Mutations in a minibinder against sigma-70

The target was RNA polymerase subunit sigma-70 from Propionibacteriaceae, possibly a single domain of it. Its site was a largely helical surface, with a patch of leucines and aromatic rings bordered by arginines.

Target sequence: MTQTPSREETPVDRRDFDRFVTSRAGRLWRAAWFLTGDAHKSEDLVQTALTNAYPHYERLGDDESFEAYVRTAMYRSYVKWWRRRWNGEIPTQQLPDVAADRGITPARVDLARALADLPKMQRAVLVLRFYEDRSVAETAELLGISEGAVKTHSSRGCASLRRSTHLTEEVAP

Starting binder, 73 residues: MSEEQLRLANELFDKLVEYMSKNGLKLPPEWRERLGLTSKDPYLAQLEIDRAVNKMSEEELEEMIKEVEEAEQ

Structure prediction before any mutation:
């Protein structure tokens, strides 16, 4: 017999939701980390996505479906909300404990820092296309841009990554 | 994802990136196929590697870690 008490202001059941967060948050945080390059902004992005998804936790029935829903909400929040909320802000917190808690290694930190040097749309395109394995069409729909723009952002993002000292300088000089 | 699976996934990611750094930013074709890598760009491949290792089972991770270690010997 499962309990179904819920509150719109907080997770449906704080114990159940805490288990979801504990078991699934690492994957959500890693995607958010690649998008924001900042532990505080990553926390804010994930928490916003969880808050927006909270009314659907009971309805979506299983953790796989709910995680997919949260993840979609996260990217849409990033595109629409991120620009207005964090307009040009520089990361203000160091990341060692968040990185350790989410299983982020030094190599992943280097990749995330290279991604952080990209314009935000190029970064979002690369993360969706190559980390989340979304098609060009899916990426375009989610970000609200054309498929041609997705391809252009991807090409430009790749070129910018080649110039990053975090990933390429071992071969160039 | 269990703590052990996460630990192994992080270990494999690091070993593959180190292998790439020592081998002209390339991976053997059989590893690329096994990891489902589609991009020829070495930087995008690292994103794809991270996705792939987080989907692998502990057994798959342990096996591939051993293969990478043997290739470095």
């Amino acid at each position: 017999m499962t309990q179904t008490p819920s509150r719109e202001e907080t997770p449906v059941d704080r114990r159940d939701f805490d288990r979801f967060v504990t078991s699934r948050a690492g994957r959500l945080w890693r995607a958010a980390w690649f998008l924001t390059g900042d532990a505080h902004k990553s926390e804010d992005l994930v928490q916003t996505a969880l808050t927006n998804a909270y009314p659907h936790y009971e309805r979506l029935g299983d953790d796989e479906s709910f995680e997919a829903y949260v993840r979609t909400a996260m990217y849409r929040s990033y595109v629409k909300w991120w620009r207005r909320r964090w307009n040009g802000e520089i990361p203000t917190q160091q990341l060692p404990d968040v990185a350790a808690d989410r299983g982020i290694t030094p190599a992943r930190v280097d990749l995330a820092r290279a991604l952080a040097d990209l314009p935000k749309m190029q970064r979002a395109v690369l993360v969706l296309r190559f980390y989340e394995d979304r098609s060009v069409a899916e990426t375009a729909e989610l970000l609200g841009i054309s498929e041609g723009a997705v391809k252009t952002h991807s090409s430009r993002g790749c070129a910018s990554l080649r110039r990053s000292t975090h990933l390429t300088e071992e071969v160039a000089p | 994802m269990s703590e052990e699976q996460l630990r192994l996934a992080n270990e494999l990611f690091d070993k593959l990136v180190e292998y790439m750094s020592k081998n002209g930013l390339k991976l053997p074709p059989e590893w690329r196929e096994r990891l489902g890598l589609t991009s020829k760009d070495p930087y995008l491949a690292q994103l794809e590697i991270d996705r792939a290792v987080n989907k692998m089972s502990e057994e798959e991770l342990e096996e591939m870690i051993k293969e990478v270690e043997e290739a470095e010997q």

None of these binders was made or assayed, and all structures and effects on binding are computed predictions. Each variant was compared with the baseline, the best design up to that point. All mutations were in the binder.

Variant 1 was T38W+E48W. Loop residue T38 had grazed target F130, and E48, in helix 3, had rested against the same ring. The variant was far inferior by the score and was dropped. It had no reliable pose, perhaps because two bulky indoles were hard to fit around F130.

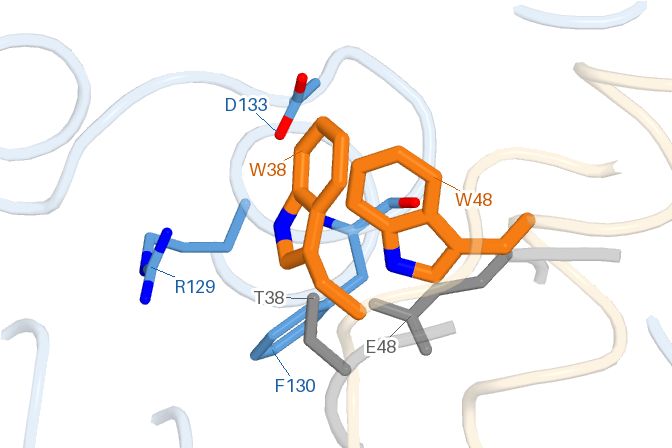
T38W+E48W near target R129, F130 and D133, with old side chains in gray, new ones in orange and target residues in blue. Here and below, any dashes link polar atoms that lie close in one sampled model; the text goes by what most predictions agree on, which may be fewer bonds.

Variant 2, L44Q+L47F, changed two leucines of helix 3. L44 had touched target L126, F130 and C158, while L47 had sat among target F34, L111, L115, L126, F130 and Y131. By the score this was far inferior to the baseline. Its placement was uncertain. A polar amide in a greasy patch or a rigid ring in a leucine-sized space could each have been responsible.

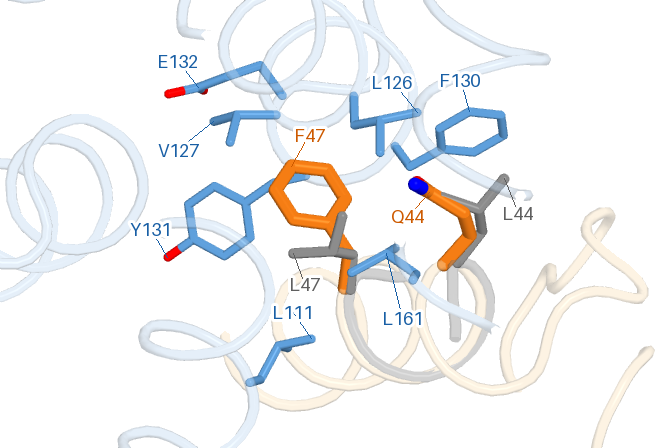
L44Q+L47F overlaid on the baseline pose, near target L111, L126, F130 and Y131.

Variant 3 combined L47N+R51L. L47 had occupied the hydrophobic patch. One turn along, R51 had lain against target Y131, hydrogen-bonded to the F130 backbone and formed a salt bridge with D133. The pair proved far inferior, and no dependable complex emerged. Asparagine probably suited the nonpolar surroundings poorly, and leucine could supply neither of the arginine's polar bonds.

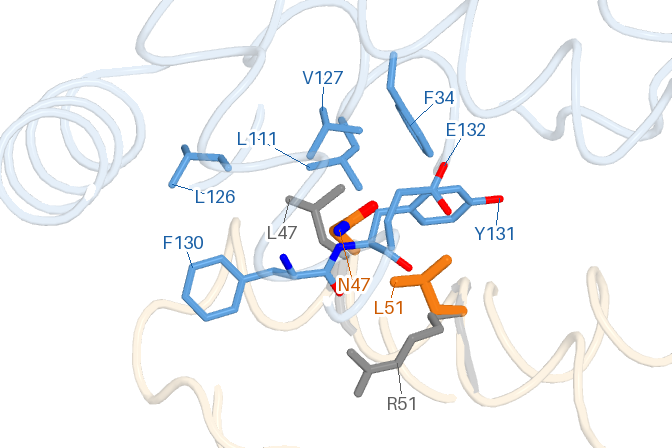
L47N+R51L overlaid on the baseline pose, near target F34, L111, F130 and Y131.

Variant 4 was D41E+L44F. Loop residue D41 had touched target C158 and paired with target R162, beside the spot where L44 met target L126 and F130. The score put it far below the baseline, and its pose was unresolved. The phenyl ring may have been too large, though this pair alone could not separate the two mutations.

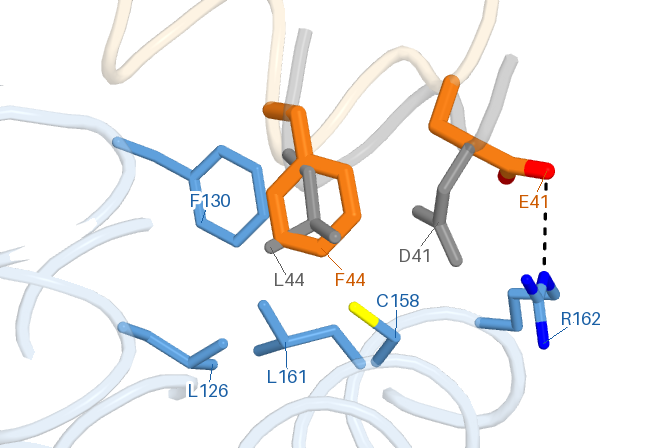
D41E+L44F with target L126, F130, C158 and R162.

Variant 5 carried Y43F+E48A in helix 3. Y43 had leaned on target L161, R162 and L167, and E48 on target F130. It was inferior by the score. Without a trustworthy pose, it was unclear whether the missing hydroxyl or the shorter side chain at 48 mattered more.

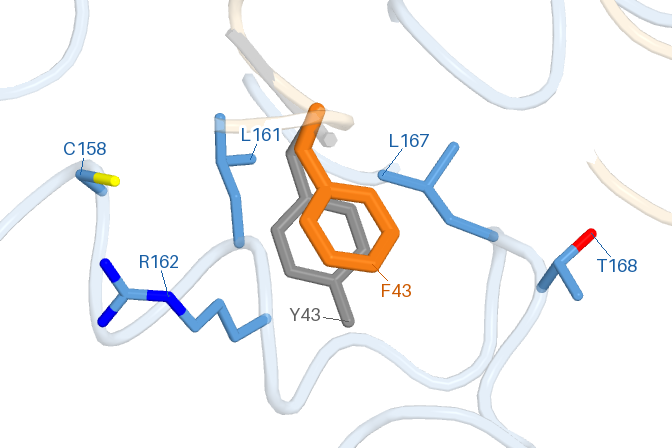
Y43F with target L161, R162 and L167.

In variant 6, F13M+L44I, the old F13 in helix 1 had covered target A107 and R108, and L44 had met target L126, F130 and C158. The result was inferior to the baseline, with no settled binding geometry. Both replacements were hydrophobic, which suggested that shape also counted at one or both positions.

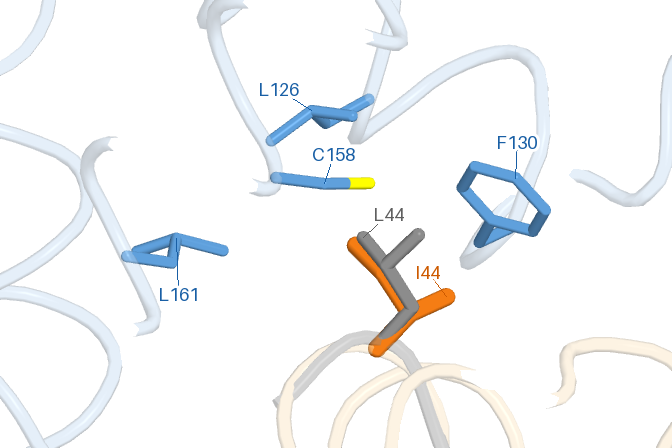
L44I with target L126, F130, C158 and L161.

Variant 7, L44R+E48F, replaced two residues that had both touched target F130. It came out far inferior, so the starting design remained the baseline. No new contacts could be assigned reliably. Burying a charge in place of leucine was a likely cost, although the added ring may have contributed.

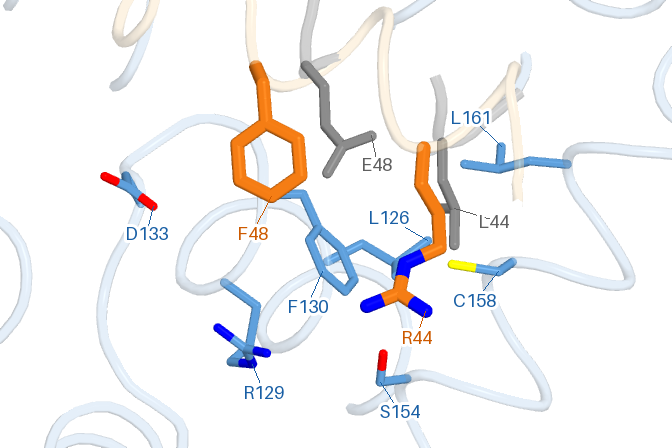
L44R+E48F with target L126, R129, F130 and C158.

Variant 8 was Q46M+N54D, both in helix 3. Q46 had only brushed target L111 and L167, and N54 had hydrogen-bonded to target R30. It was superior by the score and became the baseline. M46 settled against both leucines, while D54 touched target R27 and formed a salt bridge with R30. A nonpolar chain beside leucines and an acid beside arginines both made chemical sense, but neither was tried alone.

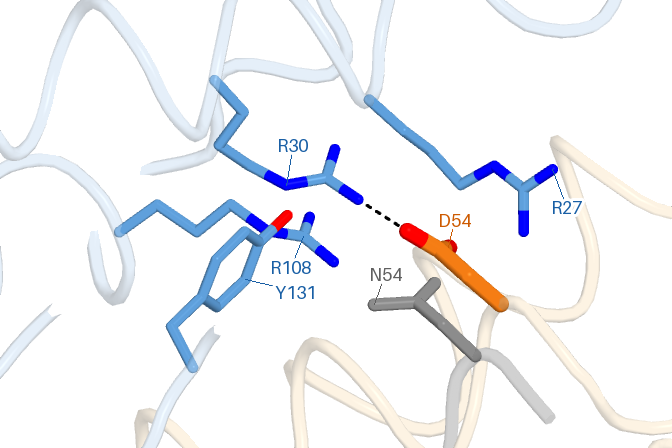
N54D with target R27, R30, R108 and Y131.

Variant 9 made the single mutation D41E, where the aspartate had touched target C158 and paired with target R162. This proved superior and was carried forward. E41 kept both interactions and also lay against R162, so the extra methylene probably improved the fit while preserving the charge. That pointed to L44F as the likelier problem in variant 4.

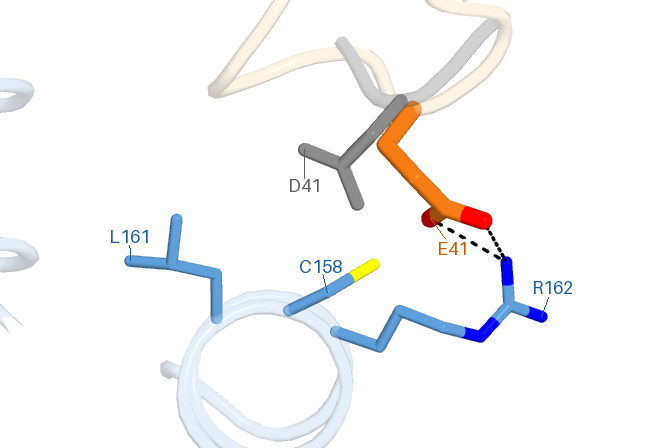
D41E with target C158, L161 and R162.

Variant 10 combined D14P+L44R. In helix 1, D14 had touched and hydrogen-bonded to target T105, while L44 had contacted target L126, F130, C158 and L161. By the score it was far inferior, and it could not be placed with confidence. Proline may have disrupted the helix, and arginine again brought a charge to a nonpolar position.

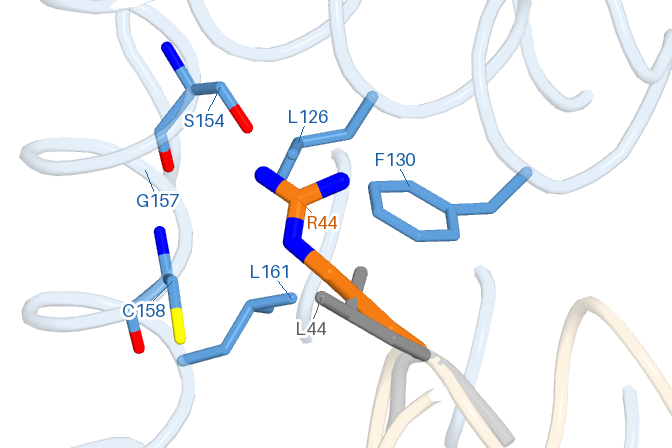
L44R overlaid on the baseline pose, near target L126, F130, C158 and L161.

Variant 11 was K55N, at a helix 3 position with no consistent target contact. It was about level with the baseline and was not kept. N55 did not engage the target either, which probably explained the indifference. A contact between binder L25 and target V171 disappeared at no evident cost.

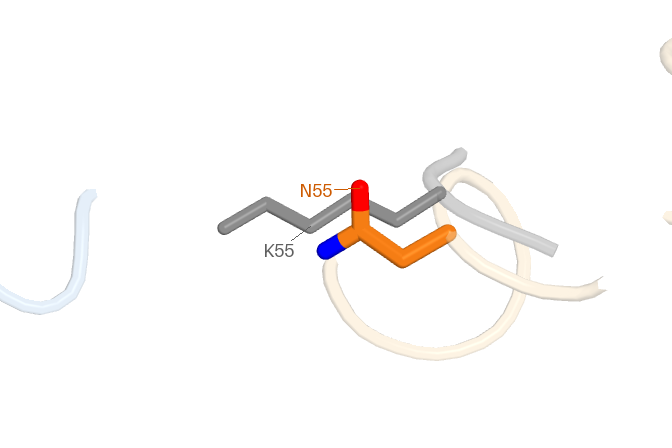
K55N, with no target residue near enough to be drawn.

Variant 12, S39G, removed a loop side chain that had rested on target F130. It was inferior by the score. G39 made no lasting contact, and binder L25 again left target V171. Since variant 11 had tolerated that second loss, the missing F130 contact or a looser loop seemed the better explanation.

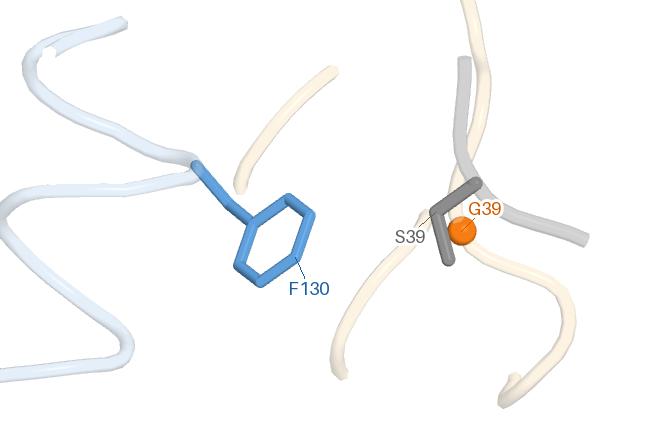
S39G with target F130.

Variant 13 carried A9L+P42F. A9 in helix 1 had lightly touched target R108, and P42 in helix 3 had skimmed target L167. The outcome was far inferior to the baseline. L9 still only grazed R108, F42 found no steady partner, and the binder shifted, separating its L25 from target V171 and its E41 from target C158. Added bulk or the loss of proline's rigidity may have unseated it.

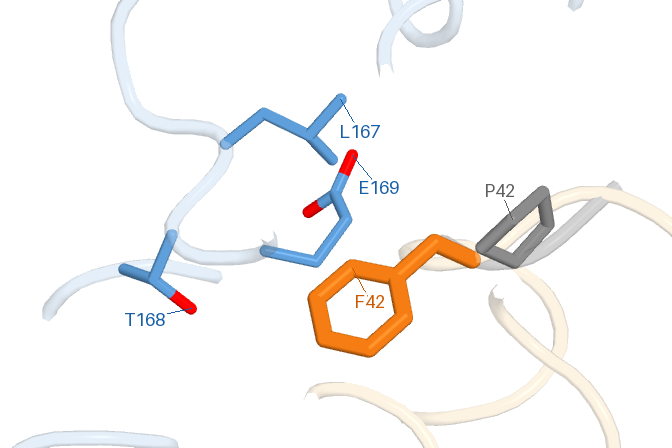
P42F with target L167, T168 and E169.

Variant 14 was N10T+E48Q. In the baseline, N10 in helix 1 had hydrogen-bonded to target R30 and R108 and touched T105, while E48 had lain on target F130. Superior by the score, this became the new baseline. T10 kept the R108 bond and met target G103, and Q48 stayed on F130, though binder R51 lost its bond to the F130 backbone. The contacts did not clearly explain the gain. Threonine may have fitted the target loop better, or a neutral amide may have suited the aromatic ring.

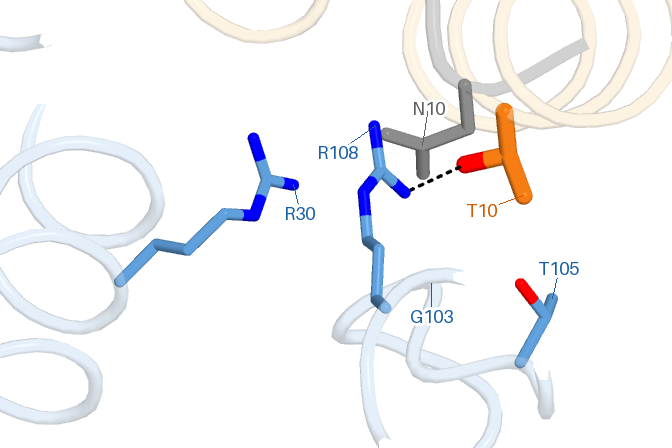
N10T with target R30, G103, T105 and R108.

Variant 15 combined E41D+L47M. E41 had touched target C158 and formed a salt bridge with R162, and L47 had nestled among target F34, L111, L115, F130 and Y131. The pair was far inferior. D41 retained only C158, M47 reached target L126 and V127 but lost F34, and binder T10 left target G103. Shortening the acid reversed an earlier gain, and flexible methionine may have fitted less well despite its wider reach.

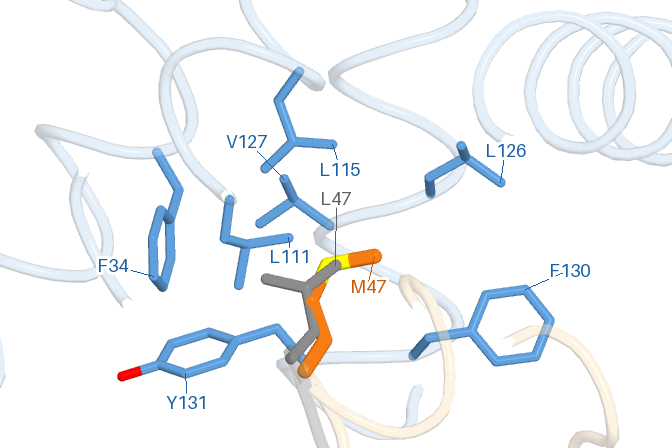
L47M with target F34, L111, L126, V127 and Y131.

Variant 16, F13W, enlarged the ring that had covered target A107 and R108. This single mutation was far inferior by the score. W13 touched the same residues, so the contacts offered no explanation. The indole may simply have been too large to sit comfortably.

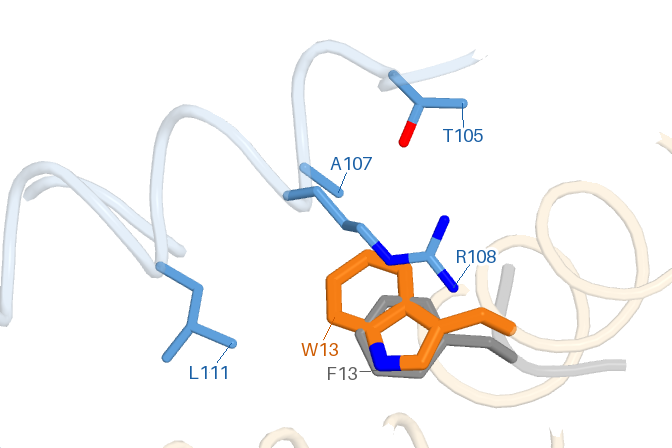
F13W with target T105, A107, R108 and L111.

Variant 17 was Y43F+D54N. Y43 had lain among target L111, A114, L161, S164, H166 and L167, hydrogen-bonding to the H166 backbone. D54 had touched target R27 and paired with R30. The variant ranked far inferior to the baseline. F43 kept its nonpolar neighbors but lost S164 and H166, N54 only brushed the target, and binder E41 left target C158. Each mutation removed a polar anchor, and either loss could have mattered.

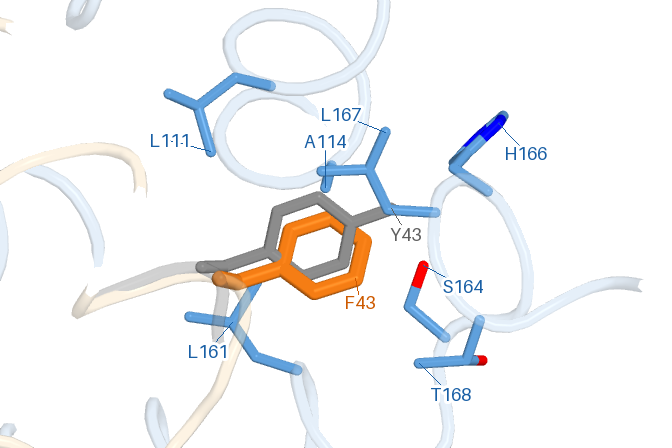
Y43F with target L111, L161, S164, H166 and L167.

The best design overall was variant 14, carrying N10T+D41E+Q46M+E48Q+N54D. It was far superior to the start by the score, and its interface was predicted with confidence.

Final sequence: MSEEQLRLATELFDKLVEYMSKNGLKLPPEWRERLGLTSKEPYLAMLQIDRAVDKMSEEELEEMIKEVEEAEQ

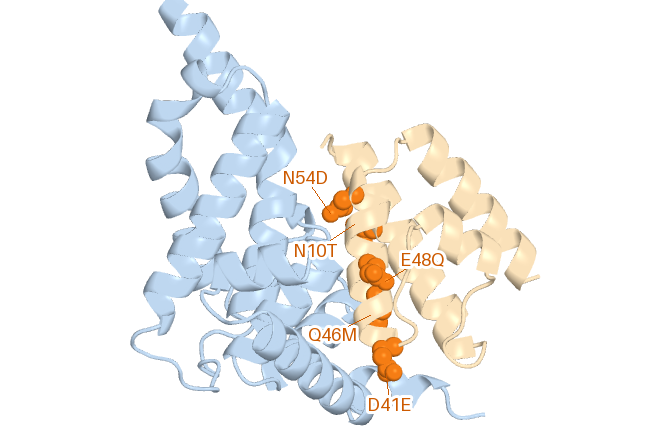
The final complex, with the target in pale blue, the binder in pale orange and side chains that differ from the start as orange spheres.

The predictions favored a binder whose helix 3 laid L44, M46 and L47 across the target's leucine and aromatic patch, with Y43 adding both a ring and a hydrogen bond to the backbone of target H166. Around that core they favored acids facing arginines: binder E41 with target R162, binder D50 with target R30 and R108, and binder D54 with target R30. Binder S39 and Q48 rested on target F130, and binder R51 on target Y131. From helix 1, polar T10 and D14 and the phenyl ring of F13 met the target stretch from G103 to R108.

The predictions disfavored tryptophan at 13 and glycine at 39, each tried alone. Paired mutations, which were less conclusive, argued against making either core leucine polar, bulkier or differently shaped, removing the Y43 hydroxyl, putting proline in helix 1, or adding large rings at 38, 42 or 48.